A loop methionine of the target, a bacterial ester cyclase, marked one side of the site engaged by this nanobody. The site also included two helical leucines, a cluster of aromatic side chains and a stretch of strand backbone available for hydrogen bonding.

Target sequence: MAESNEERVRSANDEIIGNGNLDVVDQIFSSDYVVHTGDKDYKGTQFVRRFVNQLRSAIPDIRVGEVEILMQKDDTITWQRTLSGTHQASMMGIPPSGKSVEWRDILVTRFDGEQIIEEWAVSDLAGQLLLKLPPA

Starting nanobody: QLQLVESGGGLVQAGGSLRLSCTASGSTVSMGWFRQGPGKEREFVAYIRVRSGTTYYADSVKGRFTISRDNAKNTLYLQMNSLKSEDTAVYYCAATRGLGILDKAVWGKGTRVTVSS

A model of the two together, with the target as the first chain:
């Protein structure tokens, strides 16, 4: 019984970001994975591990809120998530505020079979962190 | 890479006005002013989203300070009116380059504002 691409996106958010379970990264992501974000591309599952480690280190109580599917066609799904937590360590060049933050990411995710192979990502995190200075 | 250069700081009497400028060397998505007063941590003053023009202000400066941007010159302004001694601080410009999940905020070196009574 094959999971849908929607179910795969939701499961990845819960396991990797919510639970910090990096043991499943090679099951969920292709070794050829690429993400396009800002003016850069990042490659490989090592990037996924590094990103999640950095995020959870700076926001150790991170929670995945709403995950909403906006559109899907063939092997591609467009979706967004809300994330929240407490800004406890320097991240994105912004000193910690000690305050609660909430932000939104919008992603396009392309699958190759059951694995994520390519993503396009935008995030409002840096703006939300800046608006919370000074510390609580 | 993106660089921010502030100017316009100086010594001013209470009740006076100053206009700070911050010129960006490249594209930005949002920009803002932050300040660090003596013995205090850096705090938010004013912020603007470049495309929408949406502005945000700290309560302590609402009605006295105005943030604005000249898109053609890639320059952010802070018009500071009715200045008080508690506005004395180093004022920093900050910007975000984009909405990338790893895009760092960029900070200027700051410009000092001293408000004397």
């Amino acid at each position: 019984m094959a999971e849908s691409n929607e179910e795969r996106v939701r499961s990845a958010n819960d396991e990797i970001i919510g639970n910090g379970n990096l043991d499943v990264v090679d099951q969920i992501f292709s070794s050829d994975y690429v993400v396009h974000t800002g003016d850069k591309d990042y490659k490989g599952t090592q990037f996924v591990r590094r990103f999640v480690n950095q995020l959870r280190s700076a926001i150790p109580d991170i929670r995945v809120g709403e995950v909403e599917i906006l559109m899907q066609k063939d092997d591609t799904i467009t979706w967004q998530r809300t994330l929240s937590g407490t800004h406890q360590a320097s991240m994105m060049g912004i000193p910690p505020s000690g305050k609660s933050v909430e932000w939104r990411d919008i992603l396009v995710t392309r699958f190759d079979g059951e694995q994520i192979i390519e993503e396009w990502a935008v995030s409002d995190l840096a703006g939300q962190l800046l608006l919370k200075l000074p510390p609580a | 890479q993106l660089q921010l250069v502030e100017s316009g700081g100086g010594l001013v009497q209470a009740g006076g006005s100053l206009r700070l400028s911050c010129t960006a060397s490249g594209s930005t998505v949002s920009m803002g002013w932050f300040r660090q007063g003596p013995g205090k941590e850096r705090e938010f003053v004013a912020y603007i989203r470049v495309r929408s023009g949406t502005t945000y202000y700290a309560d302590s400066v609402k009605g006295r300070f105005t943030i604005s941007r000249d898109n053609a010159k890639n320059t952010l302004y802070l018009q500071m009116n009715s200045l008080k001694s508690e506005d004395t601080a180093v004022y920093y410009c900050a910007a975000t380059r984009g909405l990338g999940i790893l895009d760092k905020a960029v900070w200027g070196k700051g410009t000092r504002v001293t408000v004397s009574s």

All structures and effects on binding were computed predictions, plausible but not measured. Residues were numbered sequentially along each chain, not by an antibody scheme. Each mutant was built from and compared with the reference, the best design up to that point.

## Mutant 1

In the Thr96Ser+Lys104Phe mutant, predicted binding was far weaker than in the starting reference. Binder Thr96 had rested against target Ala126, and binder Lys104 against the loop methionine, Met92. The mutant could not be placed reliably on the target, so its contacts offered no explanation.

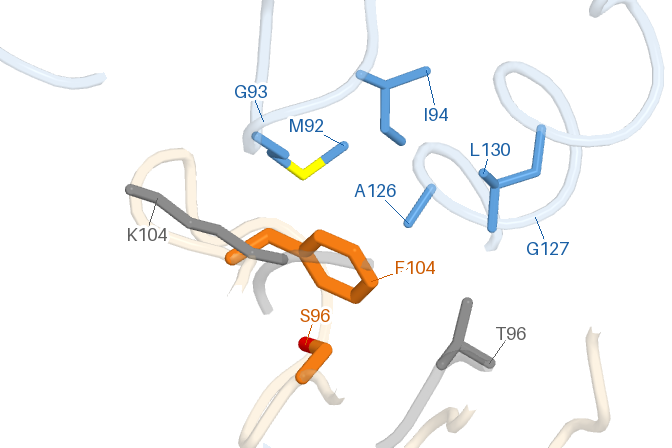
Thr96Ser+Lys104Phe near target Met92 and Ala126, with old side chains gray, new ones orange and target residues blue. Throughout, dashed lines are the polar contacts of just the one model drawn; the text follows the consensus of the predictions, so the two can differ.

## Mutant 2

Thr96Asn+Asp103Asn was predicted to make the binder stick much less tightly. It replaced the threonine beside target Ala126 and removed a negative charge near target Asp39. Relieving that repulsion might have been expected to help, but no dependable binding mode emerged.

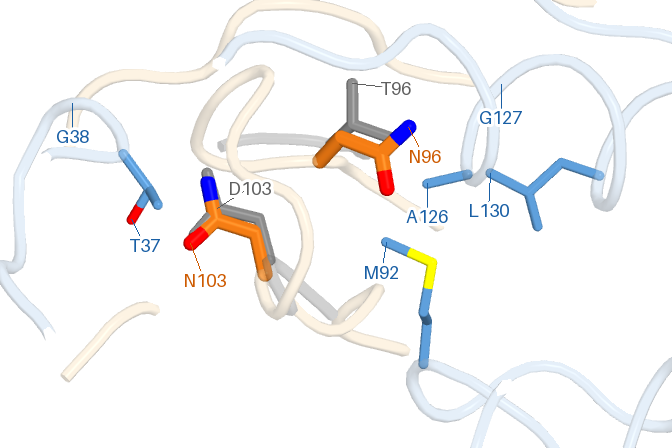
Thr96Asn+Asp103Asn near target Thr37, Gly38 and Ala126.

## Mutant 3

In silico, Tyr47His+Tyr56Arg lowered affinity. Both binder tyrosines had covered target Leu131, and Tyr47 also reached Leu130. His47 retained only Leu131, which Arg56 merely grazed, suggesting that more polar side chains shielded these leucines poorly.

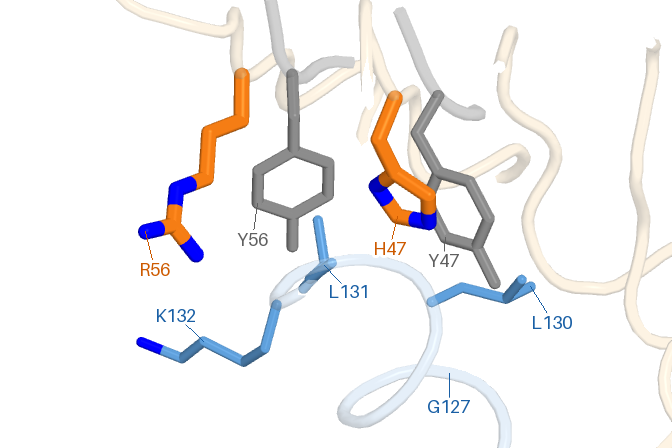
Tyr47His+Tyr56Arg near target Leu130 and Leu131.

## Mutant 4

The binder was altered by Lys104Gly, and its predicted grip tightened. Lysine had leaned on target Met92, whereas glycine only brushed Met92 and Ala126. The contacts did not explain the gain, although glycine may have eased crowding or allowed a better loop conformation. This mutant became the reference.

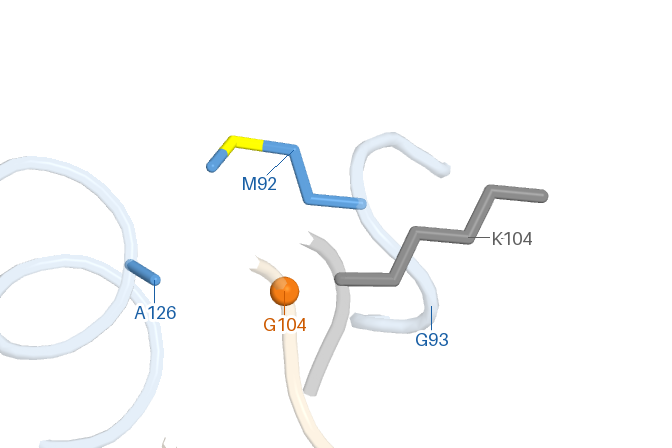
Lys104Gly near target Met92, Gly93 and Ala126.

## Mutant 5

In the Arg49Asn mutant, the modelled association was weaker than in the reference. Binder Arg49 had formed a salt bridge with target Asp124, whereas the shorter, neutral asparagine made no persistent contact. Losing that charge pair was the likely cause, though binder Phe44 also left target Leu131.

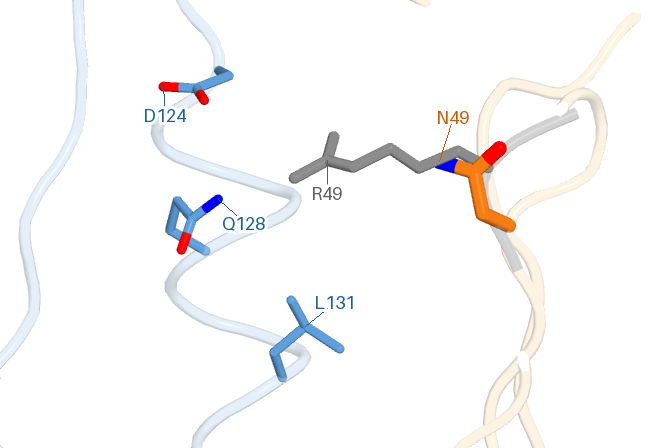
Arg49Asn near target Asp124, Gln128 and Leu131.

## Mutant 6

Leu102Tyr+Gly104Arg made the binder adhere less tightly in the prediction. Like leucine, Tyr102 met target Tyr42, Phe47 and Phe51, but binder Ile101 lost Phe47. Arg104 touched target Met92, and binder Arg97 gained a salt bridge to target Asp39. Added bulk at either position may have outweighed these gains.

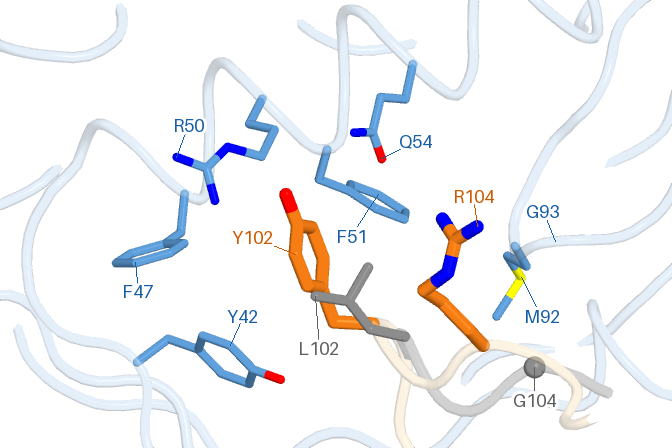
Leu102Tyr+Gly104Arg near target Tyr42, Phe47, Phe51 and Met92.

## Mutant 7

Leu99Tyr+Ile101Phe raised the computed affinity. Tyr99 preserved the contact with target Val122 and the backbone hydrogen bond to Ser123. Phe101 gave up packing against target Thr37 but kept its backbone bond there, and added target Asp105, Leu107, Ala121 and Val122. Fuller packing may have helped, but the mutations were not separated. Both were carried forward.

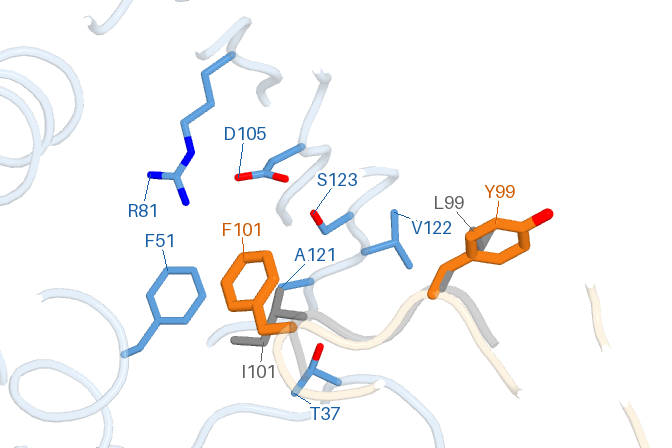
Leu99Tyr+Ile101Phe near target Thr37, Phe51, Val122 and Ser123.

## Mutant 8

With Thr96Ile+Gly98Ser, the modelled grip tightened. Ile96 reached target Leu130 as well as Ala126, consistent with a nonpolar side chain suiting this nonpolar helical surface. Ser98 settled against target Gly38, where glycine had made no lasting contact. Either could have contributed, and both entered the reference.

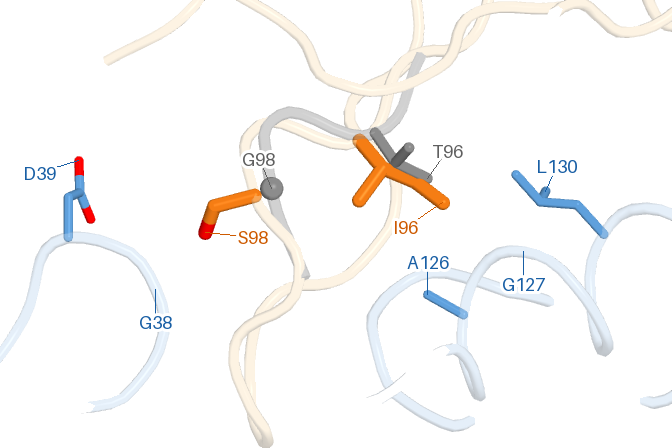
Thr96Ile+Gly98Ser near target Gly38, Ala126 and Leu130.

## Mutant 9

In the Phe101Arg mutant, predicted binding was far weaker than in the reference. Phenylalanine had nestled against target Phe47, Phe51 and Ala121, whereas arginine yielded no trustworthy complex. Burying a charge in this largely hydrophobic pocket was probably too costly, even with target Asp105 nearby.

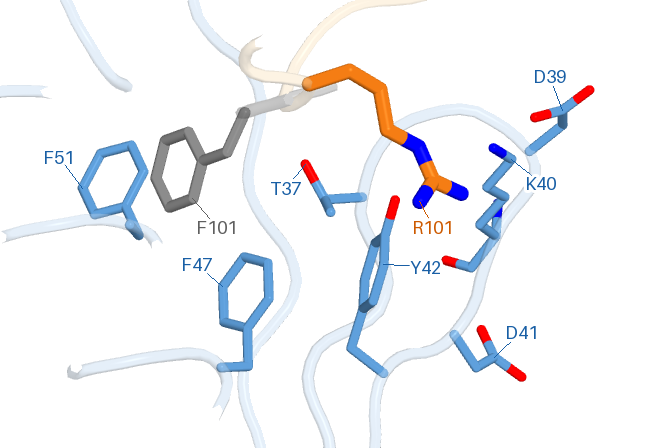
Phe101Arg, laid onto the earlier design's pose, near target Thr37, Tyr42, Phe47 and Phe51.

## Mutant 10

Put simply, Tyr56Val+Gly104Tyr was expected to make the binder stick less tightly. Val56 still touched target Leu131. Tyr104 lay against target Met92 and Gly93, while binder Ala105 lost target Leu130. The new ring may have displaced its neighbor, though the smaller valine could also have been responsible.

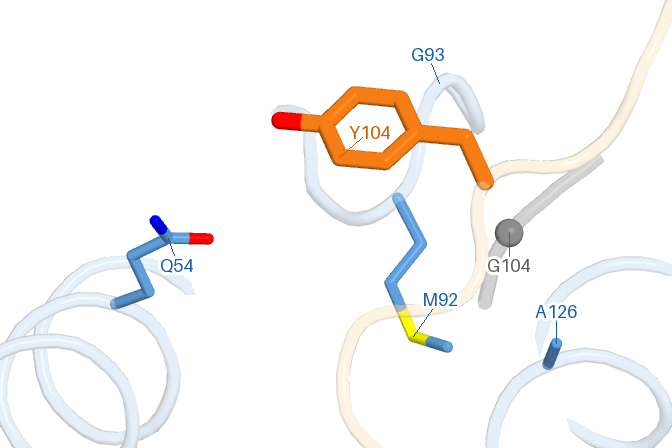
Gly104Tyr near target Met92 and Gly93.

## Mutant 11

In silico, Gly100Gln sharply lowered affinity. Glycine had only skimmed target Thr37 and Gly38, whereas glutamine pressed against both and hydrogen-bonded to the Asp39 backbone. However, binder Phe101 lost its backbone bond to Thr37, and binder Tyr99 shifted from target Val122 to Asp124. The added side chain apparently unseated the surrounding loop.

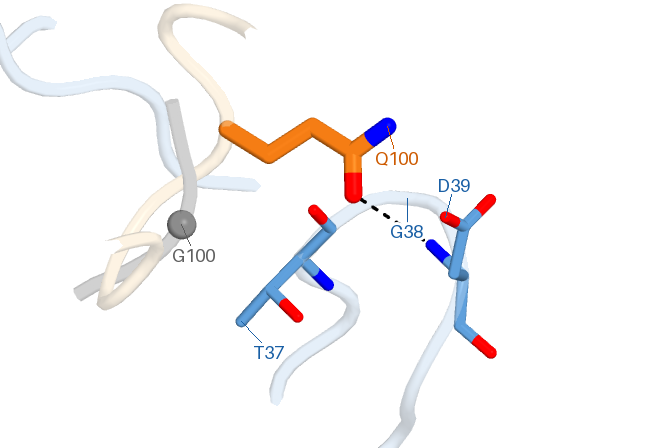
Gly100Gln near target Thr37, Gly38 and Asp39.

## Mutant 12

The binder was altered by Ile96Val+Phe101Leu, which tightened its predicted hold. Val96 kept target Ala126 but released Leu130, which binder Tyr47 regained. Leu101 gave up target Asp105, Leu107 and Ser123, retained Phe47, Phe51 and Ala121, and restored packing against Thr37. Fit thus seemed to matter more than size. Both mutations were carried forward, their separate effects unknown.

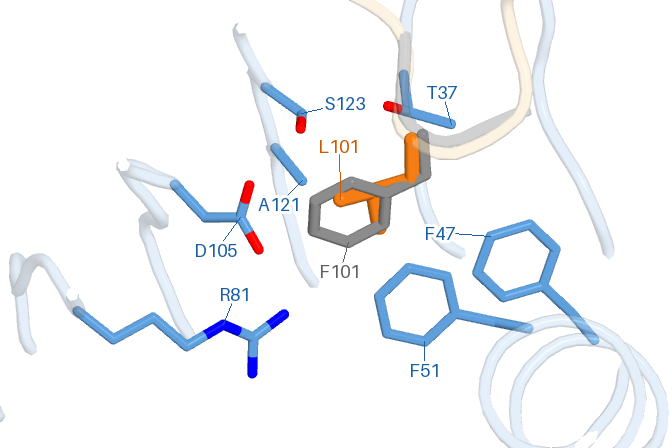
Phe101Leu near target Thr37, Phe47, Phe51 and Ala121.

## Mutant 13

In the Tyr47Trp+Gly104Trp mutant, computed binding was far weaker than in the reference. Trp47 kept target Leu130 and Leu131 but lost Gly127, and Trp104 rested on target Met92. These modest changes did not account for so large a drop, although the bulky rings may have been hard to accommodate.

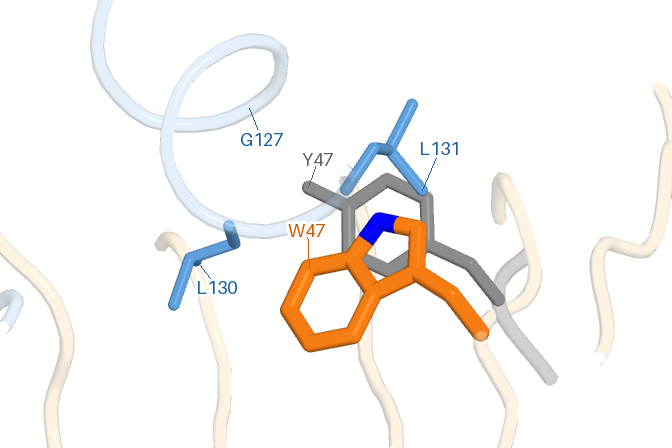
Tyr47Trp near target Gly127, Leu130 and Leu131.

## Mutant 14

Tyr99Leu+Leu101Ile, which restored two starting residues, was predicted to make the binder cling less tightly. Both backbone hydrogen bonds survived, and packing against target Ser123 passed from position 99 to 101. Binder Ser98 and Leu102 lost target Gly38 and Tyr42, respectively, suggesting a less well seated loop.

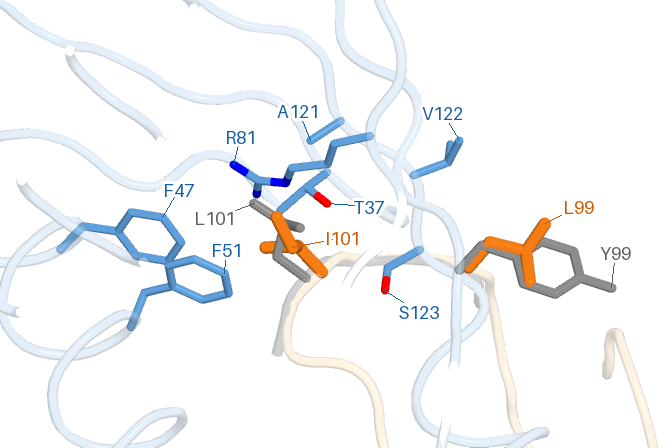
Tyr99Leu+Leu101Ile near target Thr37, Phe51, Val122 and Ser123.

## Mutant 15

Gly100Ala+Ala105Ser greatly lowered the modelled affinity. Ser105 kept alanine's contacts and added a hydrogen bond to the backbone of target Gly93. Ala100 bore on target Thr37, while binder Ser98 and Leu102 parted from target Gly38 and Tyr42. Even a methyl group may have crowded position 100, or the serine hydroxyl may have suited target Ile94 and Leu130 poorly.

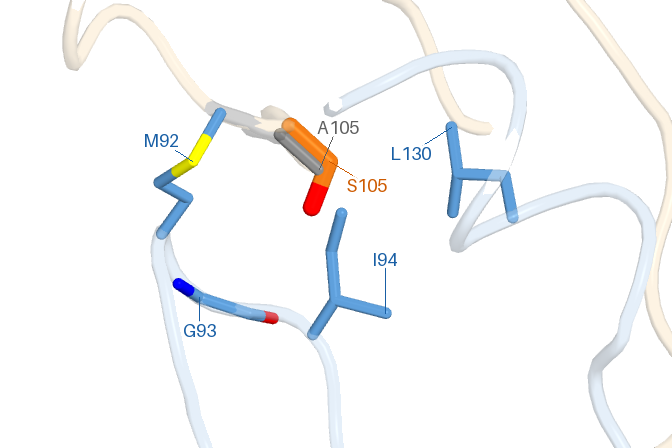
Ala105Ser near target Met92, Gly93, Ile94 and Leu130.

## Mutant 16

After Tyr47Val+Tyr99Asn, the predicted grip loosened. Tyr47 had spanned target Gly127, Leu130 and Leu131, but valine reached only Leu131. Asn99 added a hydrogen bond to the backbone of target Ser123 yet lost the ring's packing against Val122 and Ser123. Reduced nonpolar coverage at either position was a plausible cause.

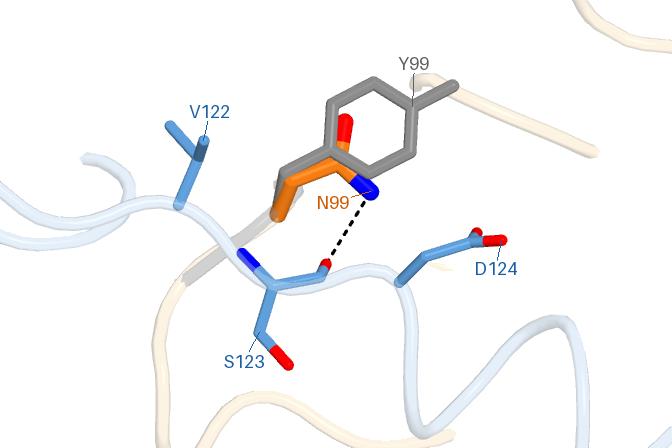
Tyr99Asn near target Val122, Ser123 and Asp124.

## Mutant 17

In the Tyr56Trp+Ala105Met mutant, the computed association was much weaker than in the reference. Trp56 stayed on target Leu131, but binder Arg49 lost its salt bridge to target Asp124. Met105 touched target Met92, Ile94 and Leu130 without alanine's backbone bond to Met92. The larger side chains probably disturbed these polar anchors.

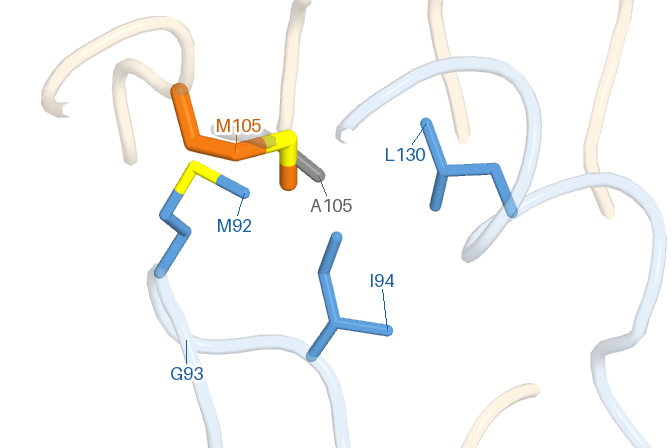
Ala105Met near target Met92, Ile94 and Leu130.

## Mutant 18

Val96Asn+Ala105Val was predicted to make the binder stick less tightly. Val105 reproduced alanine's contacts, whereas Asn96 traded firm contact with target Ala126 for glancing ones with Ala126, Gly127 and Leu130. A polar amide may have suited this surface poorly, although added bulk at binder position 105 could not be excluded as the cause.

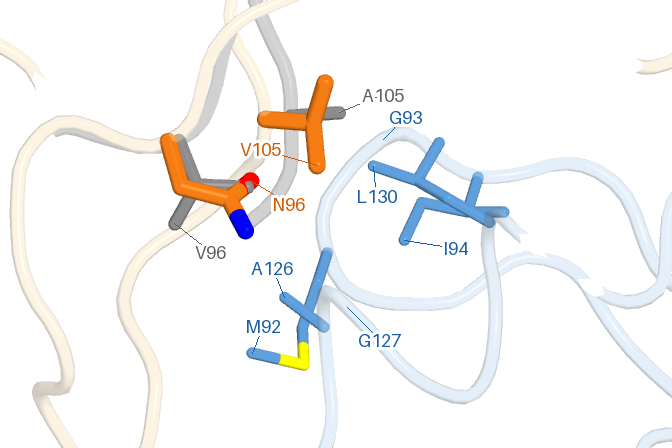
Val96Asn+Ala105Val near target Met92, Ile94, Ala126 and Leu130.

## Final design and site preferences

Mutant 12 was the best design overall and was predicted to bind far better than the starting nanobody, from which it differed by Thr96Val+Gly98Ser+Leu99Tyr+Ile101Leu+Lys104Gly.

Final nanobody: QLQLVESGGGLVQAGGSLRLSCTASGSTVSMGWFRQGPGKEREFVAYIRVRSGTTYYADSVKGRFTISRDNAKNTLYLQMNSLKSEDTAVYYCAAVRSYGLLDGAVWGKGTRVTVSS

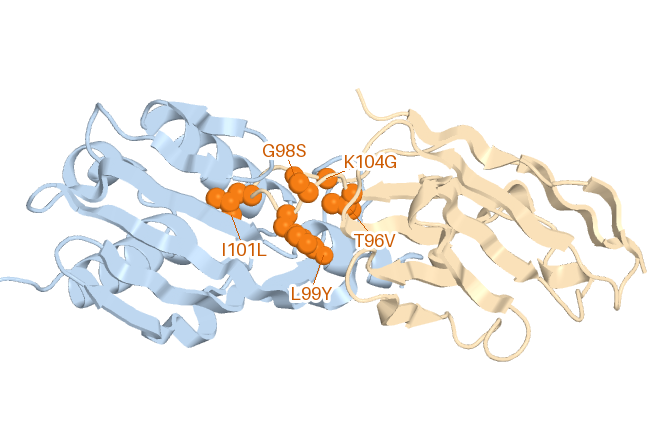
The whole final complex, with the target pale blue, the binder pale orange and side chains differing from the start as orange spheres.

The predictions favored well-fitted hydrophobic side chains on two target surfaces. Binder Leu101 and Leu102 engaged the aromatic cluster around target Phe47 and Phe51, while binder Phe34, Phe44, Tyr47, Tyr56 and Trp107 covered the patch around target Leu130 and Leu131. The preferred binder also placed a small nonpolar residue at 96, serine at 98 and tyrosine at 99, though these were tested only in pairs. Its polar anchors included the Arg49 salt bridge to target Asp124 and backbone hydrogen bonds from positions 99, 101 and 105 to target Ser123, Thr37 and Met92.

Elsewhere in the binder loop, the predictions favored minimal size, with glycine at 100 and 104 and alanine at 105. They disfavored arginine at 101, loss of Arg49, and pairs that put asparagine at 96 or replaced either tyrosine at 47 or 56. Extra contacts did not compensate in the mutants that lost a backbone anchor or the Arg49 salt bridge.